Designing a Minibinder Against a 2Fe-2S Ferredoxin-Type Domain

The target is a 2Fe-2S ferredoxin-type domain-containing protein from Bacillales, and the sequence here may be only one domain of it: MGKFNIHVQPDNRTIESKEGNSILDIASQNGVKIKVGCKGGGCGICKIQVLEGEVERGITSRSVLSLEEIEQGYALSCKAEPKSDVVITYNRK
The binder is a minibinder of 94 residues, and this is the design we start from: SKKVEELTGEEELKLGKKFLKEKGMTIKEFMKYMEKKKLPMSLEEEAALDLATFWRINNGKGKEAEEEDIEEAREIFTKKFGEKILEELNELAR

The predicted pose of the binder on its target:
Amino acid sequence: MGKFNIHVQPDNRTIESKEGNSILDIASQNGVKIKVGCKGGGCGICKIQVLEGEVERGITSRSVLSLEEIEQGYALSCKAEPKSDVVITYNRK
Amino acid sequence: SKKVEELTGEEELKLGKKFLKEKGMTIKEFMKYMEKKKLPMSLEEEAALDLATFWRINNGKGKEAEEEDIEEAREIFTKKFGEKILEELNELAR
Repeated sequence: MGKFNIHVQPDNRTIESKEGNSILDIASQNGVKIKVGCKGGGCGICKIQVLEGEVERGITSRSVLSLEEIEQGYALSCKAEPKSDVVITYNRK
Repeated sequence: SKKVEELTGEEELKLGKKFLKEKGMTIKEFMKYMEKKKLPMSLEEEAALDLATFWRINNGKGKEAEEEDIEEAREIFTKKFGEKILEELNELAR
């Protein structure tokens, strides 16, 4: 049973989070095409923007996720977990 | 005191290698260490993360990753660190 709802703006879908799963994991399981890279928080390819709500960002490289980006709501979806219901967006190819 | 995003590739290489050698960790052990790590991170830990990431994007076969996306990451990291350190990273991963 998921804990929080994740509304994905480009897809106009709402999916449920699972405790212990990143937003990238949940997105992949539900066919949401966030870019996938290293899955370890270091490469920056999986970057999303949290438009509403809060996430825990986990351990990520500041080389690819600056403090300014964090203030603007950016997170690396491979490490991010929701702390509330959230609205996210991401760049598609 | 510097932030990791302010380091040159050479500075980052030195600090990350120093962390791994002082802790006696391979890159693979470091990645497991990072799964349990809590903030804050030291500058050396952040540097080691970037080295581990470079190794991982060159040695991983992500079935979920599209080749052009992972290649973008490879190009960025190769420009920062240089391609020839990959053999050294492979030794650090054993």

Every structure, contact and verdict below is computed, with the verdicts resting on how well predicted interfaces score; nothing has been measured, and whether any of these designs really binds is unknown.

Look first at the site. It is made of target loops. One stretch runs from K35 to C43 and on to I45, rich in glycine, with cysteines at C38 and C43. Ferredoxin domains of this type use cysteines to hold an iron-sulfur cluster. The other stretch runs from G58 to V64 and offers greasy I59, polar T60 and S61, and positively charged R62. K93 adds another positive charge.

Now the binder. In the starting model, M34, K37, L39 and M41 gather around I59. On helix 3, L49 rests against T60 and S61, D50 hydrogen-bonds to S61 and S63, and T53, R56 and I57 cover the cysteine loop. On helix 4 and the loop before it, acidic residues face the target's lysines: E64 pairs with K39, while E66, E68 and D69 pair with K93. Each round below changes the running best, which at first is this starting design.

1. Position 3 lies in the loop at the start of the binder, where K3 has no lasting contact with the target. Is K3Y tolerated without loss of affinity?
Prediction: Yes, tolerated, with affinity about unchanged, so the running best stays as it was. Y3 now rests against the target's R62 and L67, and D69 picks up I45. In exchange, T53 loses its contact with C38 and E72 loses I45. The new aromatic contact may simply be offset by those small losses elsewhere.

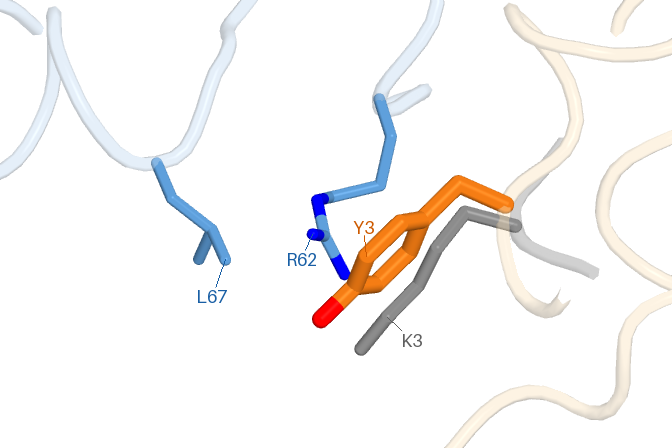
K3Y beside the target's R62 and L67, with the old side chain in gray, the new one in orange and the target residues in blue. Throughout, dashed lines are the polar contacts of just the one model drawn; some don't hold up in repeat predictions, and the text doesn't count them.

2. Go to helix 3, where E46 makes only a light contact with the target's R62. Does E46K give this binder better affinity for the target than the running best has?
Prediction: No, far poorer affinity, and the mutation is dropped. The model gives no reliable placement for K46, so there are no new contacts to read. The likely trouble is charge: a negative side chain near a positive arginine has become a positive one, and like charges repel.

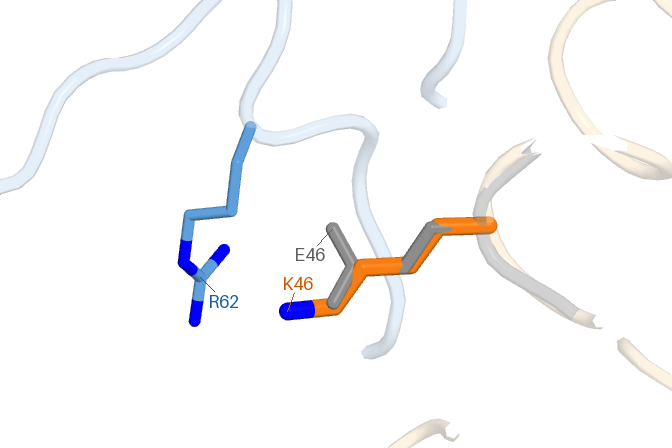
E46K laid onto the earlier design's pose, near the target's R62.

3. E64 sits in the loop before helix 4 and forms a salt bridge with the target's K39. Could someone say whether E64M is a favorable change for binding the target?
Prediction: No, unfavorable; the variant comes out worse and is not kept. Methionine carries no charge, so it cannot replace the salt bridge, and the model does not place it with confidence. That lost pairing may contribute, but the contacts do not establish that it is the whole cause.

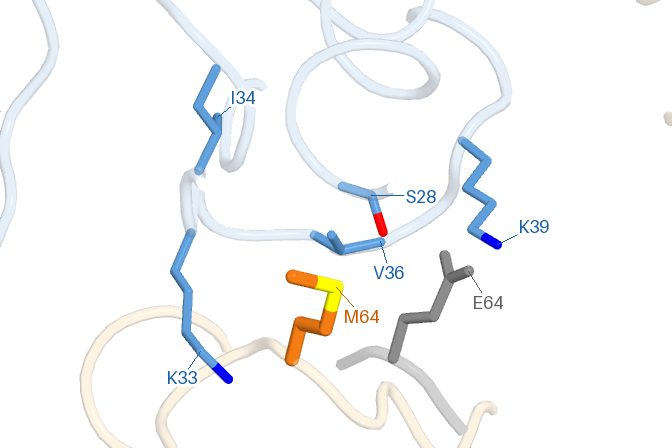
E64M with the target's S28, K33, I34, V36 and K39.

4. Two mutations arrive together here. A65, in the same loop, rests against the target's V36; D69, on helix 4, touches K35 and forms a salt bridge with K93. Suppose A65L and D69E were present. Would this binder become a poorer binder of the target?
Prediction: Yes, a poorer one, and the running best stands. Neither new side chain has a dependable position in the model. D69E keeps the negative charge, so charge loss is not the explanation; both replacements are bulkier, and the extra size may fit badly. Which of the two does the harm cannot be told from this round.

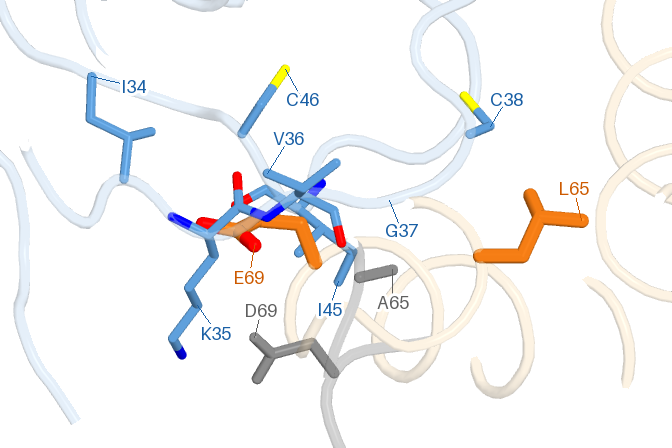
A65L and D69E laid onto the earlier design's pose, with the target's I34, K35, V36, G37, C38, I45 and C46.

5. Return to position 46 on helix 3, where the running best still has glutamate lightly touching R62. What's the binding verdict on E46N?
Prediction: Favorable, with stronger binding. This is the new running best, and N46 is carried forward. Asparagine hydrogen-bonds to the target's S61 and to the backbone of R62, and it also rests against S61. A short, polar, uncharged side chain seems to suit this polar stretch, where it can hydrogen-bond without placing a positive charge beside R62.

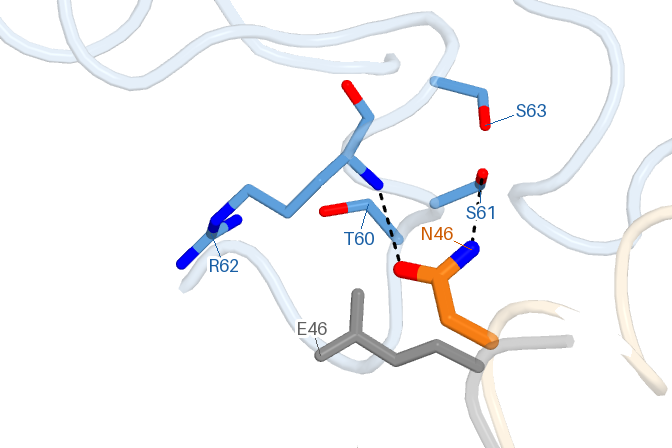
E46N with the target's T60, S61, R62 and S63.

6. Further along helix 3, T53 rests against C38, G42 and C43 of the target's cysteine loop. Is binding better after T53S, or not?
Prediction: Not better; about unchanged, so threonine stays. Serine keeps the hydroxyl but loses a methyl group, and with it the contact with C43, while C38 and G42 remain in touch. Small gains appear nearby: I57 reaches G37, E64 reaches V36 and F77 reaches G42. These may make up for the slightly smaller side chain.

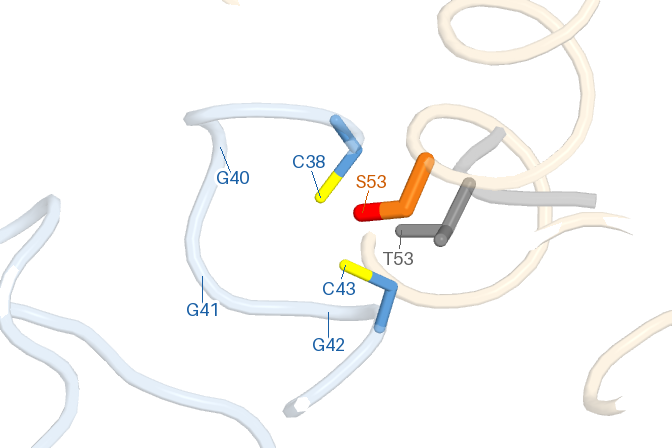
T53S with the target's C38, G40, G41, G42 and C43.

7. Helix 4 now takes two mutations at once. D69 touches K35 and pairs with K93, while E72 forms a salt bridge with K35 and rests against I45. Are D69R and E72P tolerated without loss of affinity?
Prediction: No, affinity is lost, and by a wide margin; both are discarded. Neither replacement is confidently placed. Together they remove two negative charges that face target lysines and add a positive one, which plausibly turns attraction into repulsion. Proline is also a poor fit inside a helix, and because the two came together, their shares of the damage cannot be separated.

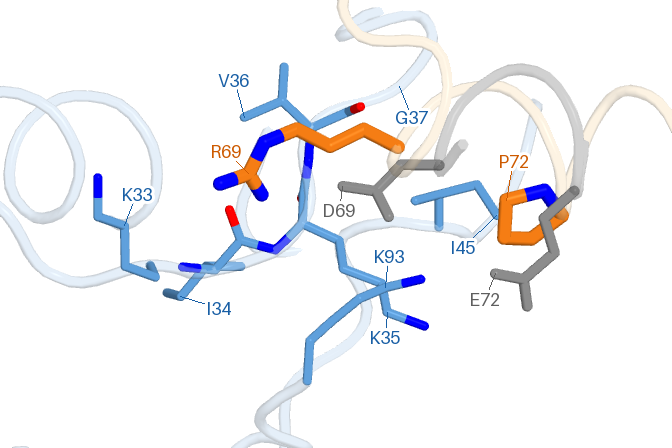
D69R and E72P laid onto the earlier design's pose, with the target's K33, I34, K35, V36, G37, I45 and K93.

8. Another pair, this time in two loops. K37 rests against the target's I59, and E64 holds its salt bridge with K39. Do K37E and E64A give this binder better affinity for the target than the running best has?
Prediction: No, about equal affinity, so neither is adopted. E37 only grazes I59, and A64 makes no lasting contact at all. D69, however, gains a hydrogen bond to the backbone of V36, which may offset what is lost. Notice that the E64 salt bridge disappears here without a visible penalty, so its loss alone is a weak explanation for the poorer result with E64M. The accompanying K37E keeps that comparison from being clean.

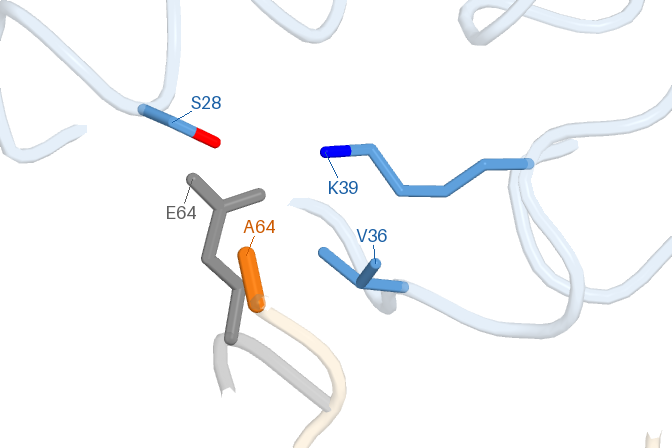
E64A with the target's S28, V36 and K39.

9. M34, on helix 2, lightly touches the target's I59, and L49, on helix 3, rests against S61. Would you say that M34H and L49R, made together, are a favorable change for binding the target?
Prediction: No, unfavorable, and severely so; the running best is kept. The model finds no trustworthy position for either new side chain. L49R replaces a greasy residue with a long, positively charged one in a region that already contains the target's R62, so charge repulsion is a reasonable suspect. M34H was present too, and this round cannot clear it.

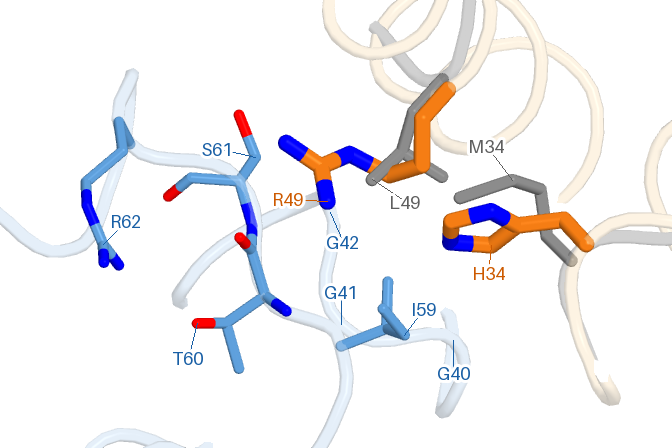
M34H and L49R laid onto the earlier design's pose, with the target's G40, G41, G42, I59, T60, S61 and R62.

10. Stay near I59. Both M34, on helix 2, and K38, in the loop after it, touch that residue only lightly. Suppose M34Q and K38M were present. Would this binder become a poorer binder of the target?
Prediction: No, about as good as before, though no better, so neither is carried forward. Q34 and M38 each graze I59 just as the old residues did. One becomes more polar and the other more greasy, yet the contacts hardly change. Perhaps side chains at the edge of the interface have little influence here.

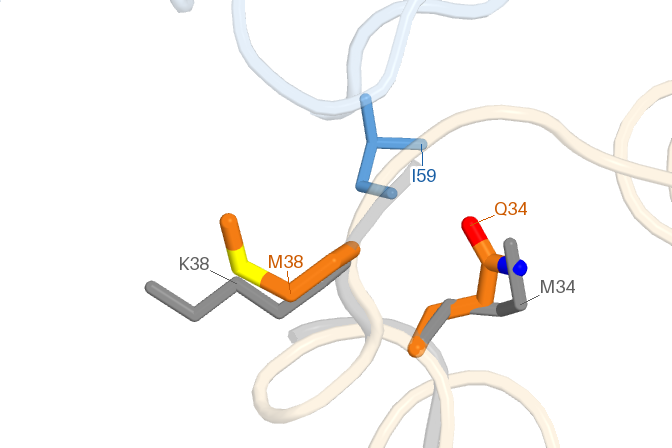
M34Q and K38M with the target's I59.

11. A familiar mutation comes back, but the running best now contains N46. K3 still has no lasting contact with the target. What's the binding verdict on K3Y this time?
Prediction: Favorable, with stronger binding. It becomes the new running best, carrying both Y3 and N46. Y3 rests against the target's R62, and its neighbor E5 now does the same. An aromatic ring can lie comfortably against an arginine, which may help. The losses at T53 and E72 seen in the first attempt do not recur, but the contacts do not fully explain why the same mutation fares differently in the two backgrounds.

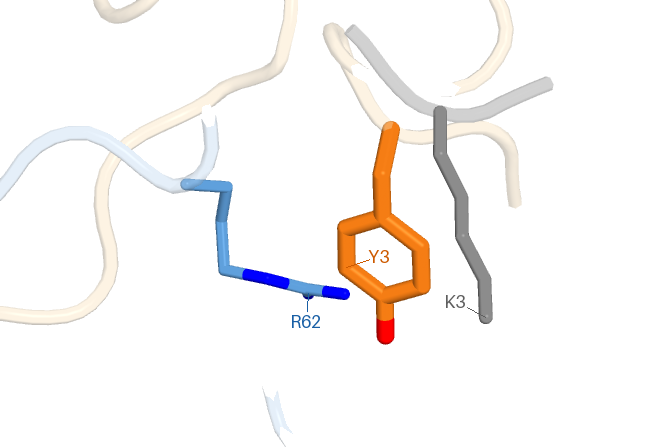
K3Y, made in the design that carries N46, with the target's R62.

12. K80, towards the end of helix 4, makes a slight contact with the target's S63. Is binding better after K80D, or not?
Prediction: Not. It's far worse, and lysine stays. D80 has no confident placement. So slight a contact cannot account for so large a loss. The clearest chemical change is from positive to negative, and charge can act beyond direct contact, but that remains a guess.

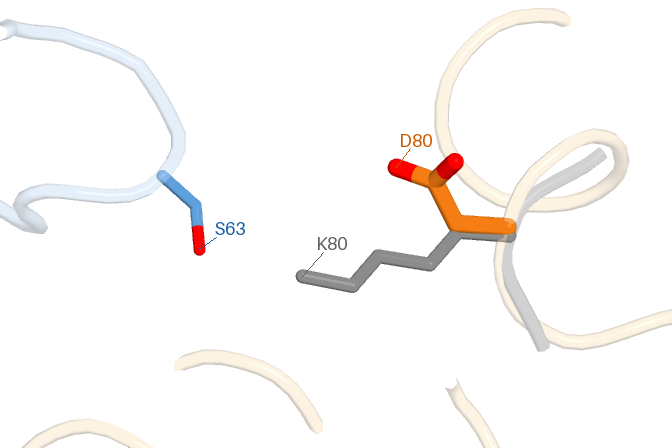
K80D laid onto the earlier design's pose, near the target's S63.

13. L49, on helix 3, rests against the target's S61. Is L49F tolerated without loss of affinity?
Prediction: Yes, tolerated, with affinity about unchanged; leucine remains in the running best. The larger aromatic ring reaches G41, G42 and I59 as well as S61, while K37 loses its contact with I59. We might have expected more contacts to mean tighter binding, and the prediction does not agree. Perhaps the gain at one position is paid for at another.

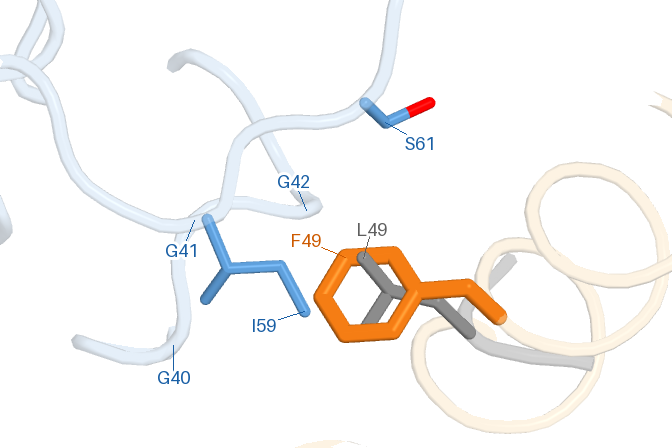
L49F with the target's G40, G41, G42, I59 and S61.

14. R56, also on helix 3, hydrogen-bonds to the backbone of the target's C38. Does R56L give this binder better affinity for the target than the running best has?
Prediction: No, about equal affinity, so arginine is retained. Leucine cannot make that hydrogen bond with its side chain, but it does rest against C38. E72 loses its contact with I45. Greasy contact may stand in for the lost polar one.

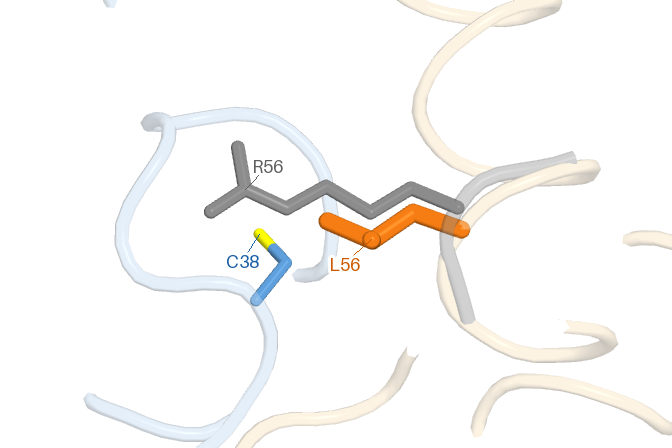
R56L with the target's C38.

15. The same position, with a polar replacement. Would R56Q be a favorable change for binding the target?
Prediction: Neutral, neither favorable nor harmful, and arginine stays once more. Q56 only brushes C38, and the hydrogen bond is gone, while L49 gains a contact with G42. Taken with R56L, this suggests that the arginine's hydrogen bond is not decisive in these models, since two quite different side chains do about as well without it.

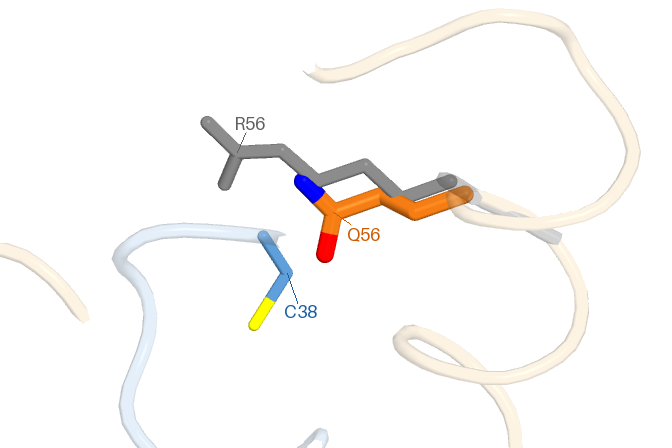
R56Q with the target's C38.

16. Back to K80 on helix 4, near S63. Suppose K80E were present. Would this binder become a poorer binder of the target?
Prediction: Yes, a far poorer one, and the mutation is rejected. E80, too, lacks a confident placement. Glutamate is usually at home in a helix, so a disrupted helix is not an obvious cause. What it shares with K80D is a negative charge in place of a positive one, which makes charge the better suspect, even though the contacts themselves do not show why.

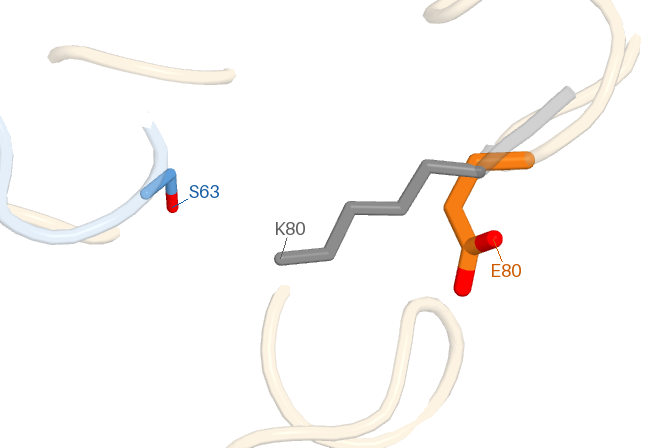
K80E laid onto the earlier design's pose, near the target's S63.

17. E5, in the first loop, rests against the target's R62 and forms a salt bridge with it. What's the binding verdict on E5D?
Prediction: Indifferent: no real change, and glutamate stays. Aspartate has the same charge on a shorter side chain, and it now only skims R62, with the salt bridge no longer seen. E64 gains a contact with V36. Keeping a negative charge close to R62 may be enough to hold the prediction level.

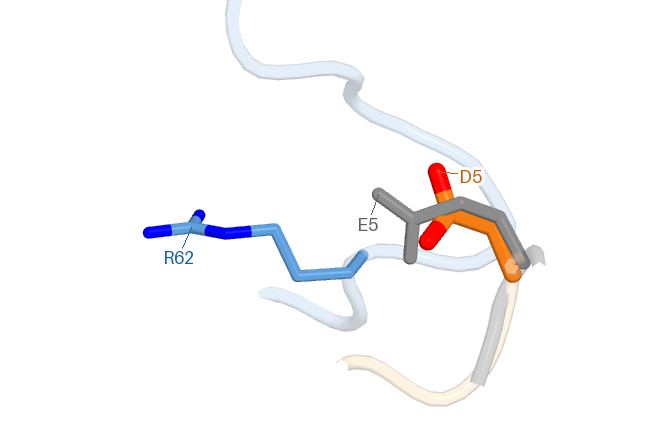
E5D with the target's R62.

18. Two mutations again. G62, in the loop after helix 3, has no lasting contact with the target, and A73, on helix 4, rests against I45. Is binding better after G62L and A73V, or not?
Prediction: Better, yes. Both are carried forward in a new running best. L62 rests against G37 and C38, and V73 keeps the contact with I45. L49 gains G42, E64 gains V36 and D69 gains I45, while I70 loses G37 and E72 loses both its salt bridge with K35 and its contact with I45. Added greasy surface over the cysteine loop is a plausible reason, but the two mutations were not tried apart, so neither can claim the credit.

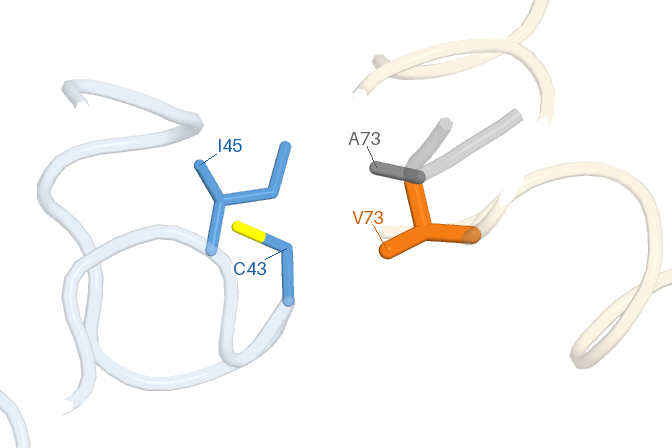
A73V with the target's C43 and I45.

That last running best is the best design overall. It differs from the start by K3Y, E46N, G62L and A73V, its predicted binding is far better than the start's, and its modelled interface is confident: SKYVEELTGEEELKLGKKFLKEKGMTIKEFMKYMEKKKLPMSLEENAALDLATFWRINNGKLKEAEEEDIEEVREIFTKKFGEKILEELNELAR

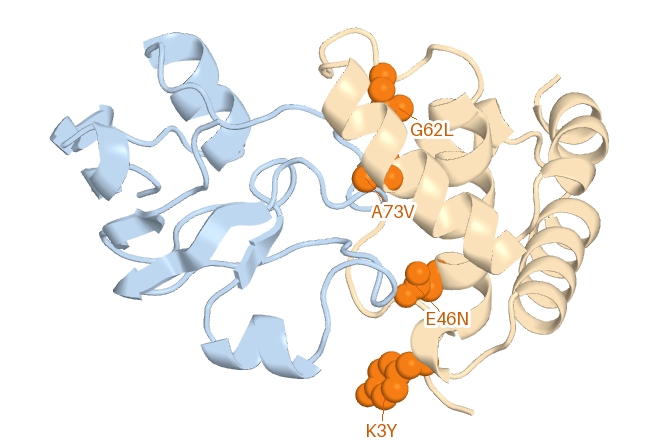
The whole final complex, with the target in pale blue, the binder in pale orange, and the side chains that differ from the start shown as orange spheres.

So what does this target want from a binder? The predictions favor treating the site as three neighborhoods.

Around S61 and R62, they favor a small, neutral, polar side chain at position 46, where asparagine helps and lysine is very harmful. They favor an aromatic residue at position 3, although tyrosine helps only in the design that already has N46. An acidic residue at position 5 suits R62, and either length serves. D50, never varied, hydrogen-bonds to S61 and S63 throughout. At position 80, keep lysine, because both acidic replacements are predicted to be far worse.

Around I59 and the cysteine loop, the predictions favor a greasy residue at position 49, leucine or phenylalanine. Arginine there is best avoided, with the reservation that it was tried only alongside M34H. Position 53 accepts threonine or serine, and position 56 accepts arginine, leucine or glutamine, so neither looks like a place to expect large gains. Leucine at 62 and valine at 73 are worth keeping as a pair, since their separate effects are unknown.

Facing K35, K39 and K93, the predictions favor acidic side chains on helix 4 and the loop before it. Keep D69: reversing its charge, together with a proline at 72, goes very badly, and even D69E does poorly when joined with A65L. At 64, glutamate is the safe choice and methionine is not; alanine passes, but only alongside K37E. Above all, avoid adding positive charge beside the target's arginine and lysines, and do not assume that a longer list of contacts means a better binder.